Student: The target is a bacterial AMMECR1 domain-containing protein: MLAPAEPFPVSSEEDALARLRPGVDGLILSYGRRRATFLPQVWESLADPRQFLAQLKLKAGLAADFWHPELTLARYGARKWKETSTTR
The starting antibody Fv is: VH: QVQLQQPGAELVKPGTSMKLSCKASGYTFTEEAMHWVKQRPGQGLEWIGMIDPEFLVIKYNENFKSKATLTVDKSSSTAYMQFSSLTSEDSAVYYCVRNDLPDPKSPRYGAYWGQGTTLTVSS VL: DIVLTQSPASLAVSLGQRATISCRASESVYGYGIDGLHWYQQKPGQPPKLLIFRASNRQSGIPVRFSGSGSRTDFTLTINPVEADDVATYYCHQTVQNPSTFGSGTKLEIK

The two are predicted to dock like this:
Amino acid sequence: MLAPAEPFPVSSEEDALARLRPGVDGLILSYGRRRATFLPQVWESLADPRQFLAQLKLKAGLAADFWHPELTLARYGARKWKETSTTR
Amino acid sequence: QVQLQQPGAELVKPGTSMKLSCKASGYTFTEEAMHWVKQRPGQGLEWIGMIDPEFLVIKYNENFKSKATLTVDKSSSTAYMQFSSLTSEDSAVYYCVRNDLPDPKSPRYGAYWGQGTTLTVSS
Amino acid sequence: DIVLTQSPASLAVSLGQRATISCRASESVYGYGIDGLHWYQQKPGQPPKLLIFRASNRQSGIPVRFSGSGSRTDFTLTINPVEADDVATYYCHQTVQNPSTFGSGTKLEIK
């Protein structure tokens, strides 16, 4: 059972690519009404973060190299509330 | 159609906190980000930040990161901006704004502004 | 941050003449295949009203006498012919990079 999606605020596409965790992160991409989701197992087919994100954009109906400041990401696939509690 | 309803004026004392509201109607609230803009006479227009109401992704202008907190209430389709501690420099008109995003199949773009809340911080 | 420099800061134009307002960006506002530069009109006591989006596209309901041109870093709003109702302050706005930024404004008056 996957944990609920949580906000994944990024300052740029390069920031997103640097912080994505291959094999771990499910990713939800939103740009207005355009939305697409990859479950974590998609990494088995798309191990490169740049390709993972490009294909997610294509699934949302966006160009593979698209980026916009209002594009938002959320992620799931790992339990985050235990980590948050531990760091208190 | 798309409407963003804001209170017209608020008068508050320095050092207090204040929560400005923006009630949206005429569209699906969670489909579009809500933006906030400050306008002081002589200072022009400044972008404060935006919030994605669905997944609560927030992006701030660095200049406002310690002053403002953006939130939403999905059940009432209302966006909020809360000030941490008000000073006279916070006196301004504050707008909530919803912009349409570029749609690859339709080049239309809309910008929908609330009427603005005139905030006066005075002792 | 992208700085938008408007000129002139104020402009007095006779009724029926052409007004030309320029906006120069400190770096290109071209992104994802379009220029993310928009023009607004603001009258006292009112919110800004969108006139032109993406450099040259007139918003629905805006008279044809308003037009926009330019690309990348240099943009122009043209009002031709100027009417009394056009007395307002005009702003350019870029949305290609956060923080989005506004020009300092151009105040249009009838002389």
């Amino acid at each position: 059972m996957l944990a609920p999606a949580e906000p994944f605020p990024v300052s740029s596409e390069e920031d997103a690519l640097a912080r994505l965790r291959p094999g771990v992160d499910g990713l939800i991409l939103s740009y207005g009404r355009r939305r697409a989701t990859f479950l974590p197992q998609v990494w088995e087919s798309l191990a490169d973060p740049r390709q993972f994100l490009a294909q997610l954009k294509l699934k949302a109906g966006l160009a593979a190299d698209f980026w916009h400041p209002e594009l938002t990401l959320a992620r799931y696939g790992a339990r985050k509330w235990k980590e948050t509690s531990t760091t208190r | 159609q798309v409407q963003l309803q804001q209170p017209g004026a608020e008068l508050v004392k320095p050092g207090t906190s204040m929560k400005l509201s923006c009630k949206a109607s005429g569209y699906t609230f969670t489909e579009e980000a809500m933006h906030w803009v400050k306008q002081r006479p002589g200072q022009g227009l400044e972008w404060i930040g935006m919030i994605d109401p669905e997944f609560l992704v927030i992006k701030y202008n660095e200049n406002f990161k310690s002053k403002a907190t953006l939130t939403v209430d999905k059940s009432s389709s209302t966006a909020y901006m809360q000030f941490s501690s008000l000073t006279s420099e916070d006196s301004a008109v504050y707008y909530c704004v919803r912009n349409d995003l570029p749609d690859p199949k339709s080049p239309r773009y809309g910008a929908y502004w609330g009427q603005g809340t005139t905030l006066t911080v005075s002792s | 941050d992208i700085v938008l420099t408007q000129s002139p800061a104020s402009l007095a134009v006779s009724l029926g003449q052409r007004a030309t307002i320029s906006c120069r960006a400190s770096e290109s506002v071209y992104g994802y295949g379009i220029d993310g530069l928009h023009w607004y009109q603001q009258k006292p006591g009112q919110p800004p009203k969108l006139l032109i989006f993406r450099a040259s596209n007139r918003q629905s309901g805006i008279p044809v006498r308003f037009s926009g041109s330019g690309s990348r870093t240099d943009f122009t709003l043209t009002i031709n012919p100027v009417e009394a109702d056009d007395v307002a302050t005009y702003y350019c706005h870029q949305t290609v990079q956060n923080p989005s930024t506004f020009g300092s404004g151009t105040k249009l008056e009838i002389k």

Tutor: All structures and binding outcomes here are computed predictions, not measurements.

Student: Numbering each chain sequentially, the first variant pairs heavy D52S with heavy N99T. D52, in CDR-H2, hydrogen-bonds to target T72, while N99, in CDR-H3, grazes target E70. Is predicted binding better or worse?

Tutor: Better, so both carry forward. S52 only brushes T72, but T99 hydrogen-bonds to E70, and heavy E54 gains a salt bridge with target R35. These probably outweigh the lost bond, though neither mutation is isolated.

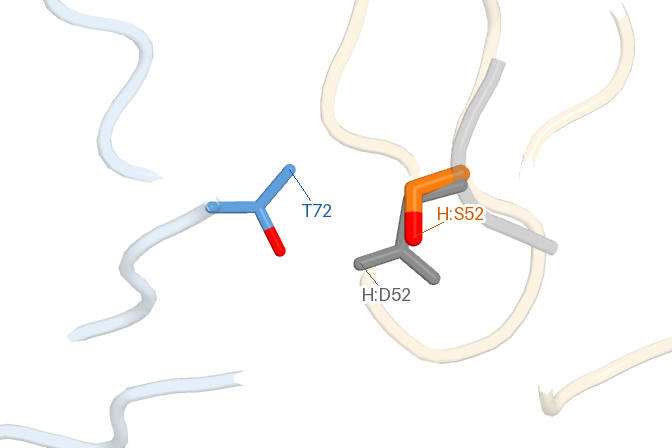
Heavy D52S beside target T72, with the old side chain gray, the new one orange and target residues blue. Each close-up shows one of several predicted models, with close polar atoms joined by dashes; the discussion ignores those that don't recur across predictions.

Student: Heavy E32, in CDR-H1, skims target G32. True or false: E32Y favors predicted binding.

Tutor: True, and it joins the parent sequence. Y32 only grazes target R33, so contacts don't explain the gain.

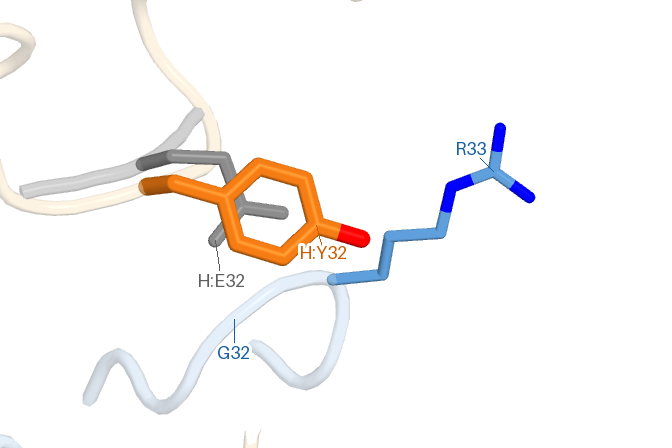
Heavy E32Y near target G32 and R33.

Student: Heavy S106, in CDR-H3, has no steady contact, and light Y32, in CDR-L1, rests on target W67. Do heavy S106L and light Y32F make a better or worse predicted binder?

Tutor: A far worse one, with no reliable pose to show why.

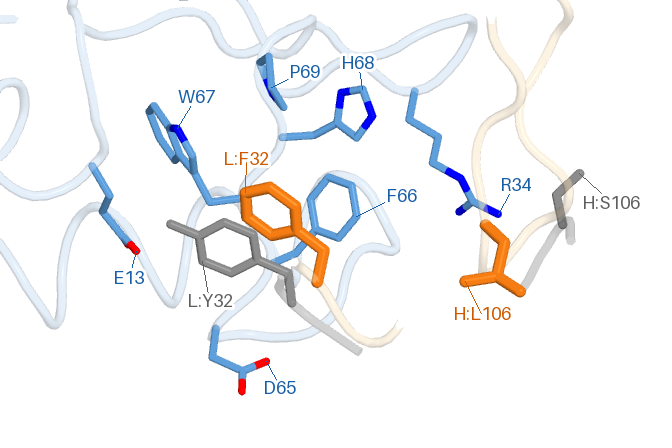
Light Y32F and heavy S106L with target R34, W67 and H68.

Student: Heavy T99 bonds to E70, and heavy L101 lies against target Y31 and E70. Could T99H with L101R tighten the modelled hold?

Tutor: No, it is far looser. H99 loses the hydrogen bond, and R101 meets target Y31 and G32 but sits near R33. The lost bond and charge repulsion may both contribute.

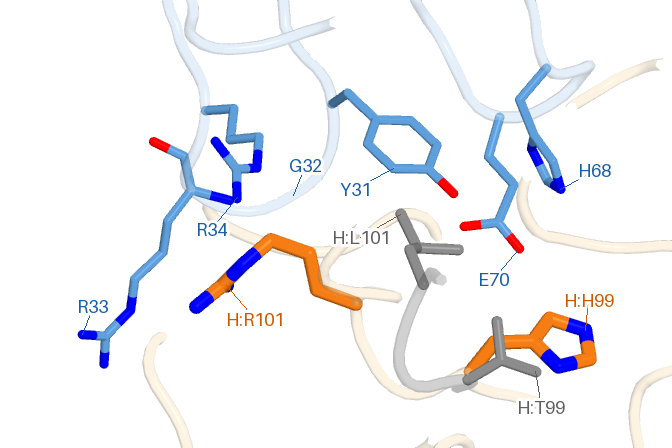
Heavy L101R and T99H with target Y31, R33 and E70.

Student: Heavy F55, in CDR-H2, covers target A5, I28 and A74, and light Y32 touches W67. Do heavy F55Y and light Y32L impair predicted binding?

Tutor: No, it stays comparable, and the parent sequence stands. Y55 covers the same nonpolar patch, apparently with room for its hydroxyl, while L32 lies along target D65, F66 and W67.

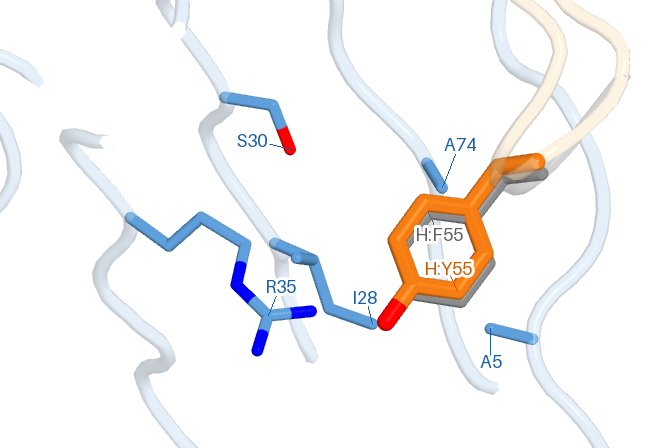
Heavy F55Y with target A5, I28 and A74.

Student: Is light Y32F alone, altering the ring on W67, predicted to bind worse?

Tutor: No, about equally, and it isn't kept. F32 contacts target W67, H68 and P69. This points to heavy S106L, alone or in combination, for the earlier drop.

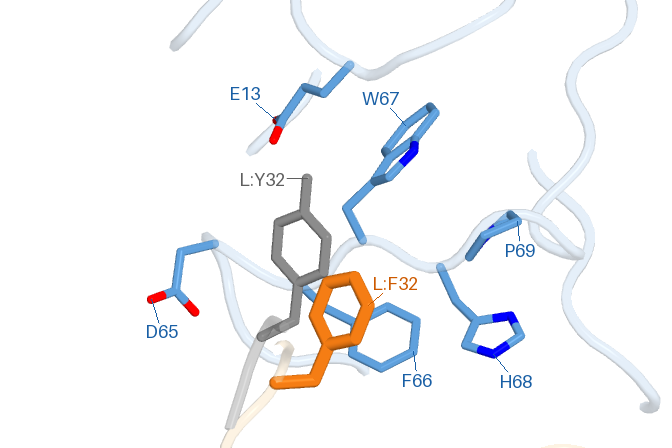
Light Y32F with target W67, H68 and P69.

Student: Heavy E31, in CDR-H1, forms a salt bridge with target R33. Should E31D bind better or worse?

Tutor: Neither; the prediction is similar, so E31 stays. The shorter D31 loses the bridge and brushes target G32 and R35. A new hydrogen bond from the heavy T30 backbone to R35 may compensate.

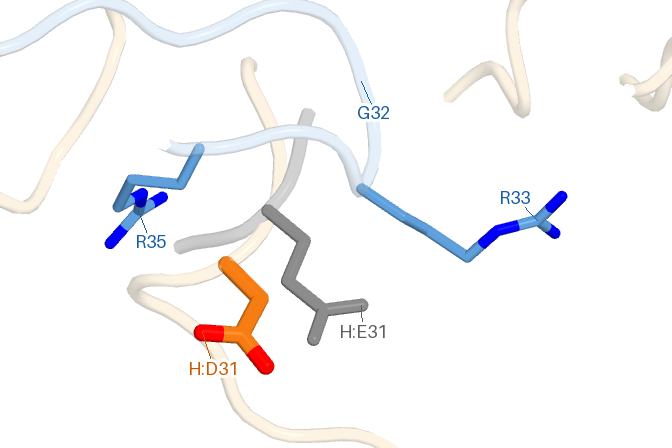
Heavy E31D with target G32, R33 and R35.

Student: True or false: light Y32V, removing the ring on W67, favors predicted binding.

Tutor: False; it is unaffected, and Y32 stays. V32 settles on target F66, suggesting that an aromatic ring is optional.

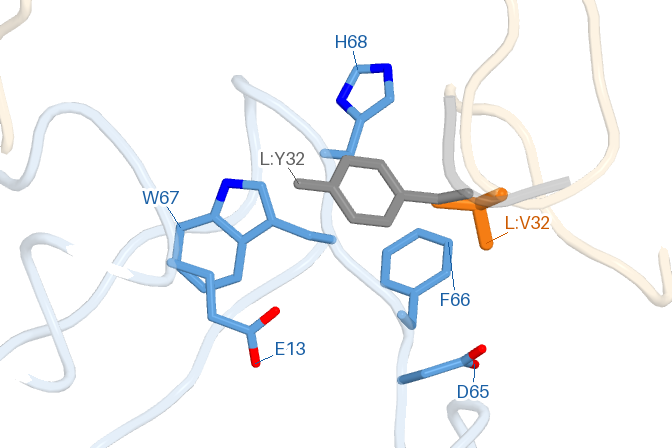
Light Y32V with target F66 and W67.

Student: Heavy V57, in CDR-H2, nestles against target P7, P9 and T72, and heavy L101 against Y31 and E70. What kind of binder is predicted with V57D and L101D?

Tutor: A far worse one, without a dependable pose. Plausibly, a carboxylate suits neither the nonpolar prolines nor the acidic E70.

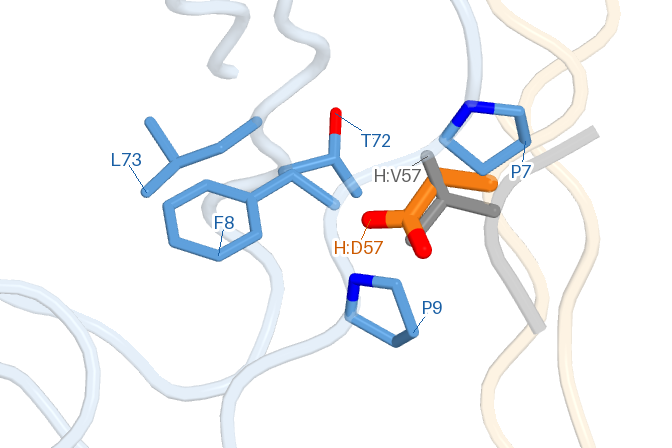
Heavy V57D with target P7, P9 and T72.

Student: Heavy F55 covers A5, I28 and A74, and the heavy P102 backbone hydrogen-bonds to target Y31. Could F55D with P102S give a tighter predicted hold?

Tutor: No, a looser one. D55 bonds to T72 but abandons the nonpolar patch. S102 loses the backbone bond and grazes target R34, while heavy L101 adds contact with target G32. Lost packing or a floppier CDR-H3 could be responsible.

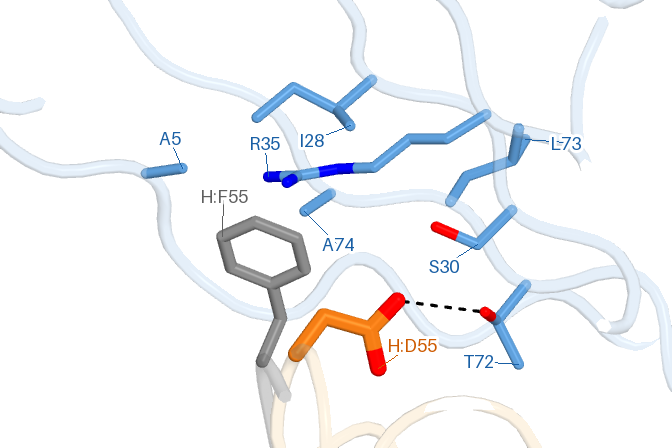
Heavy F55D with target A5, I28, T72 and A74.

Student: Do heavy L101I and light Y32T, replacing the residues on Y31, E70 and W67, impair modelled binding?

Tutor: No, it is left intact, and neither is adopted. I101 keeps leucine's partners, though heavy M50 slips off E70. T32 touches F66 and hydrogen-bonds to the W67 backbone, so a small polar residue seems to serve too.

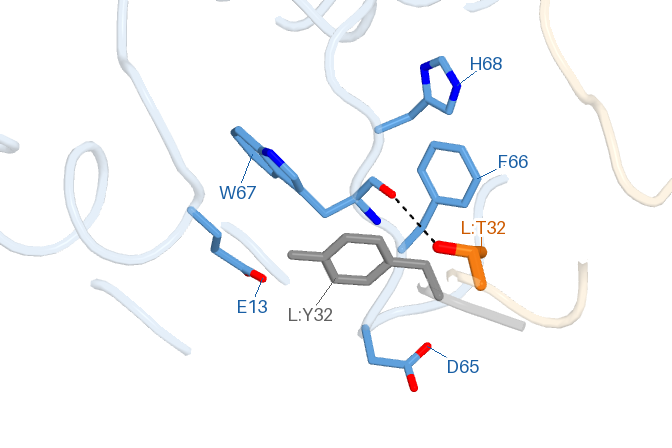
Light Y32T with target F66 and W67.

Student: Heavy A33, in CDR-H1, grazes E70, and heavy P107, in CDR-H3, has no steady contact. Is A33N with P107A expected to bind worse?

Tutor: No, better, and both enter the parent sequence. N33 hydrogen-bonds to E70's side chain and backbone, and heavy S52 now presses on T72. The amide is the likely contributor, though A107, still without steady contact, could affect loop shape.

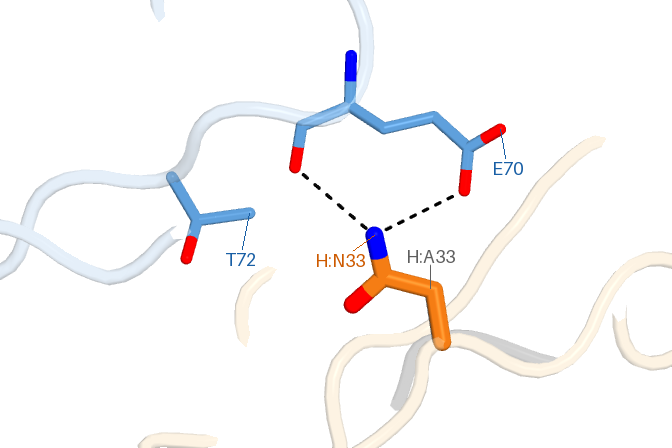
Heavy A33N with target E70 and T72.

Student: Heavy E31 still pairs with R33. In this parent sequence, is E31D predicted to be better or worse?

Tutor: About the same again, so E31 remains. D31 touches R33 without a salt bridge, and heavy E54 loses its bridge to R35. Neither bridge appears essential.

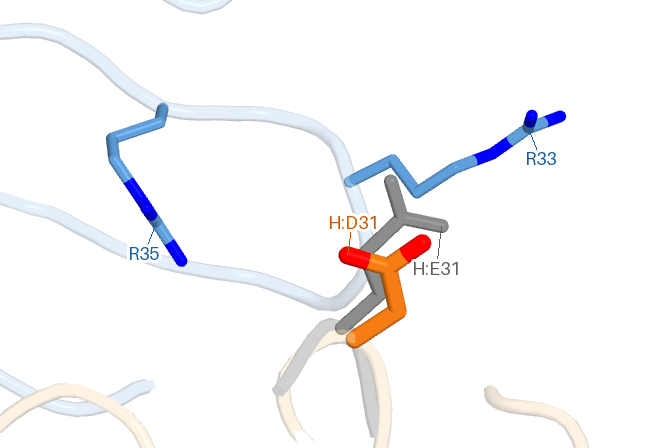
Heavy E31D with target R33 and R35.

Student: Heavy T30 has no steady contact, and heavy K59, in CDR-H2, hydrogen-bonds to the backbone of target P69 and L71. True or false: T30I with K59P favors predicted binding.

Tutor: False; it strongly disfavors it. I30 skims R35, P59 loses steady contact, and light Y32 shifts from F66 toward H68. Proline cannot donate lysine's bonds and may distort the strand, making it the likelier cause.

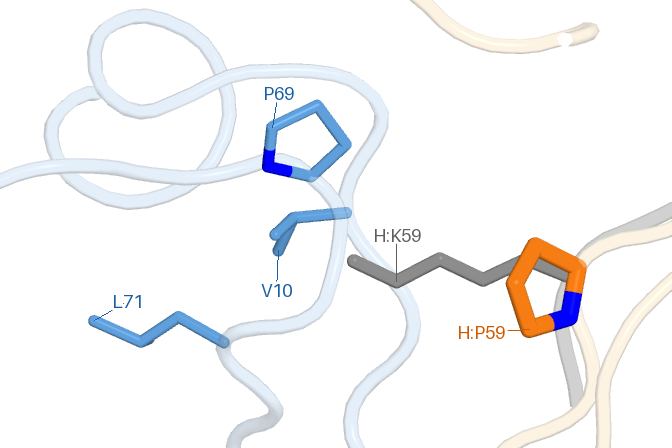
Heavy K59P with target V10, P69 and L71.

Student: Heavy N33 bonds twice to E70, and light N98, in CDR-L3, brushes P69. Do heavy N33K and light N98L make a better or worse predicted binder?

Tutor: A far worse one. K33 keeps only the backbone bond and leans on T72, while L98 meets P69 and E70. Heavy T99 loses its E70 bond, and heavy E31 and S52 lose packing. New bonds from heavy Y32 to R33 and the light T95 backbone to H68 apparently can't offset the disruption around E70.

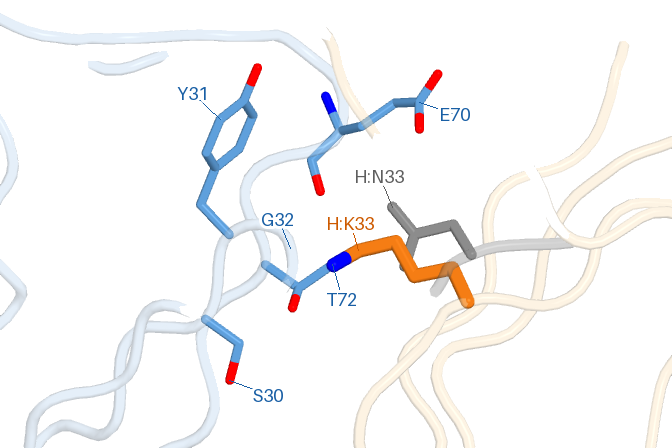
Heavy N33K with target E70 and T72.

Student: Heavy S52 rests on T72, and heavy L101 on Y31 and E70. Could S52A with L101A tighten the predicted hold?

Tutor: Yes, and both are kept. A52 only grazes T72, A101 touches just Y31, and heavy H35 and M50 stop packing against E70, though H35 still hydrogen-bonds to it. Reduced crowding might help, but the contacts offer no clear explanation.

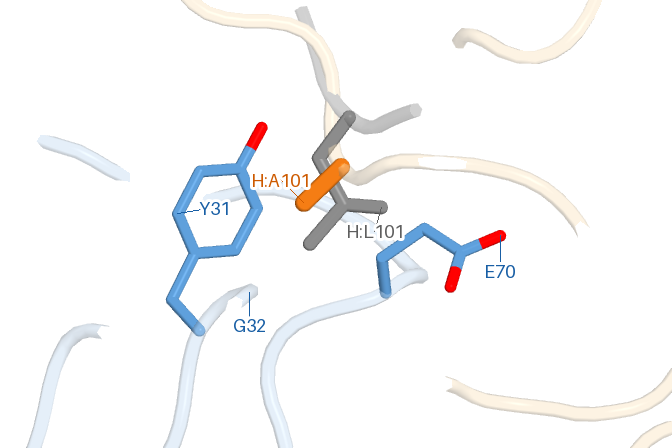
Heavy L101A with target Y31, G32 and E70.

Student: Which design is best overall?

Tutor: That last variant, predicted to bind far better than the start, with a confidently modelled interface. It carries heavy E32Y, A33N, D52A, N99T, L101A and P107A.

Its sequence is: VH: QVQLQQPGAELVKPGTSMKLSCKASGYTFTEYNMHWVKQRPGQGLEWIGMIAPEFLVIKYNENFKSKATLTVDKSSSTAYMQFSSLTSEDSAVYYCVRTDAPDPKSARYGAYWGQGTTLTVSS VL: DIVLTQSPASLAVSLGQRATISCRASESVYGYGIDGLHWYQQKPGQPPKLLIFRASNRQSGIPVRFSGSGSRTDFTLTINPVEADDVATYYCHQTVQNPSTFGSGTKLEIK

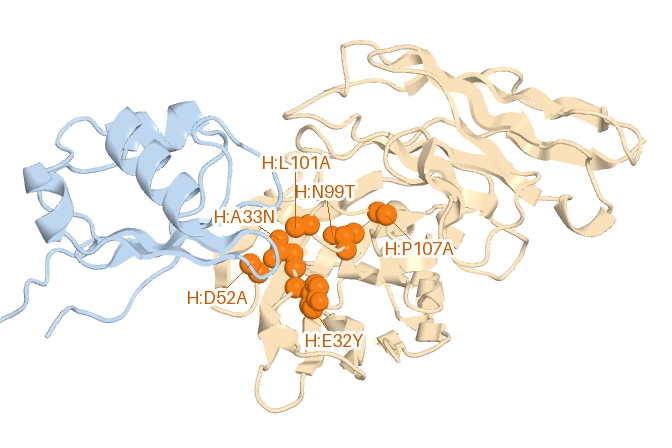
The final complex, with the target pale blue, the binder pale orange and side chains that differ from the start as orange spheres.

Student: What does this target want from a binder?

Tutor: The predictions favor hydrogen-bond donors around target E70, from heavy N33, H35 and T99, with heavy K59 reaching the neighboring backbone. They favor an aromatic ring at heavy 55 over A5, I28 and A74, nonpolar heavy V57 against P7 and P9, and heavy P102 with a small, uncharged residue at 101 beside Y31. Acidic heavy E31, E54 and D103 face the target's arginines, though the first two bridges seem dispensable. Light 32 accepts varied uncharged residues.

Judging from paired mutations, the predictions disfavor charge at heavy 101, aspartate at heavy 55 or 57, proline at heavy 59, leucine at heavy 106, and bulkier replacements at heavy 33 or 99 that break the bonds to E70.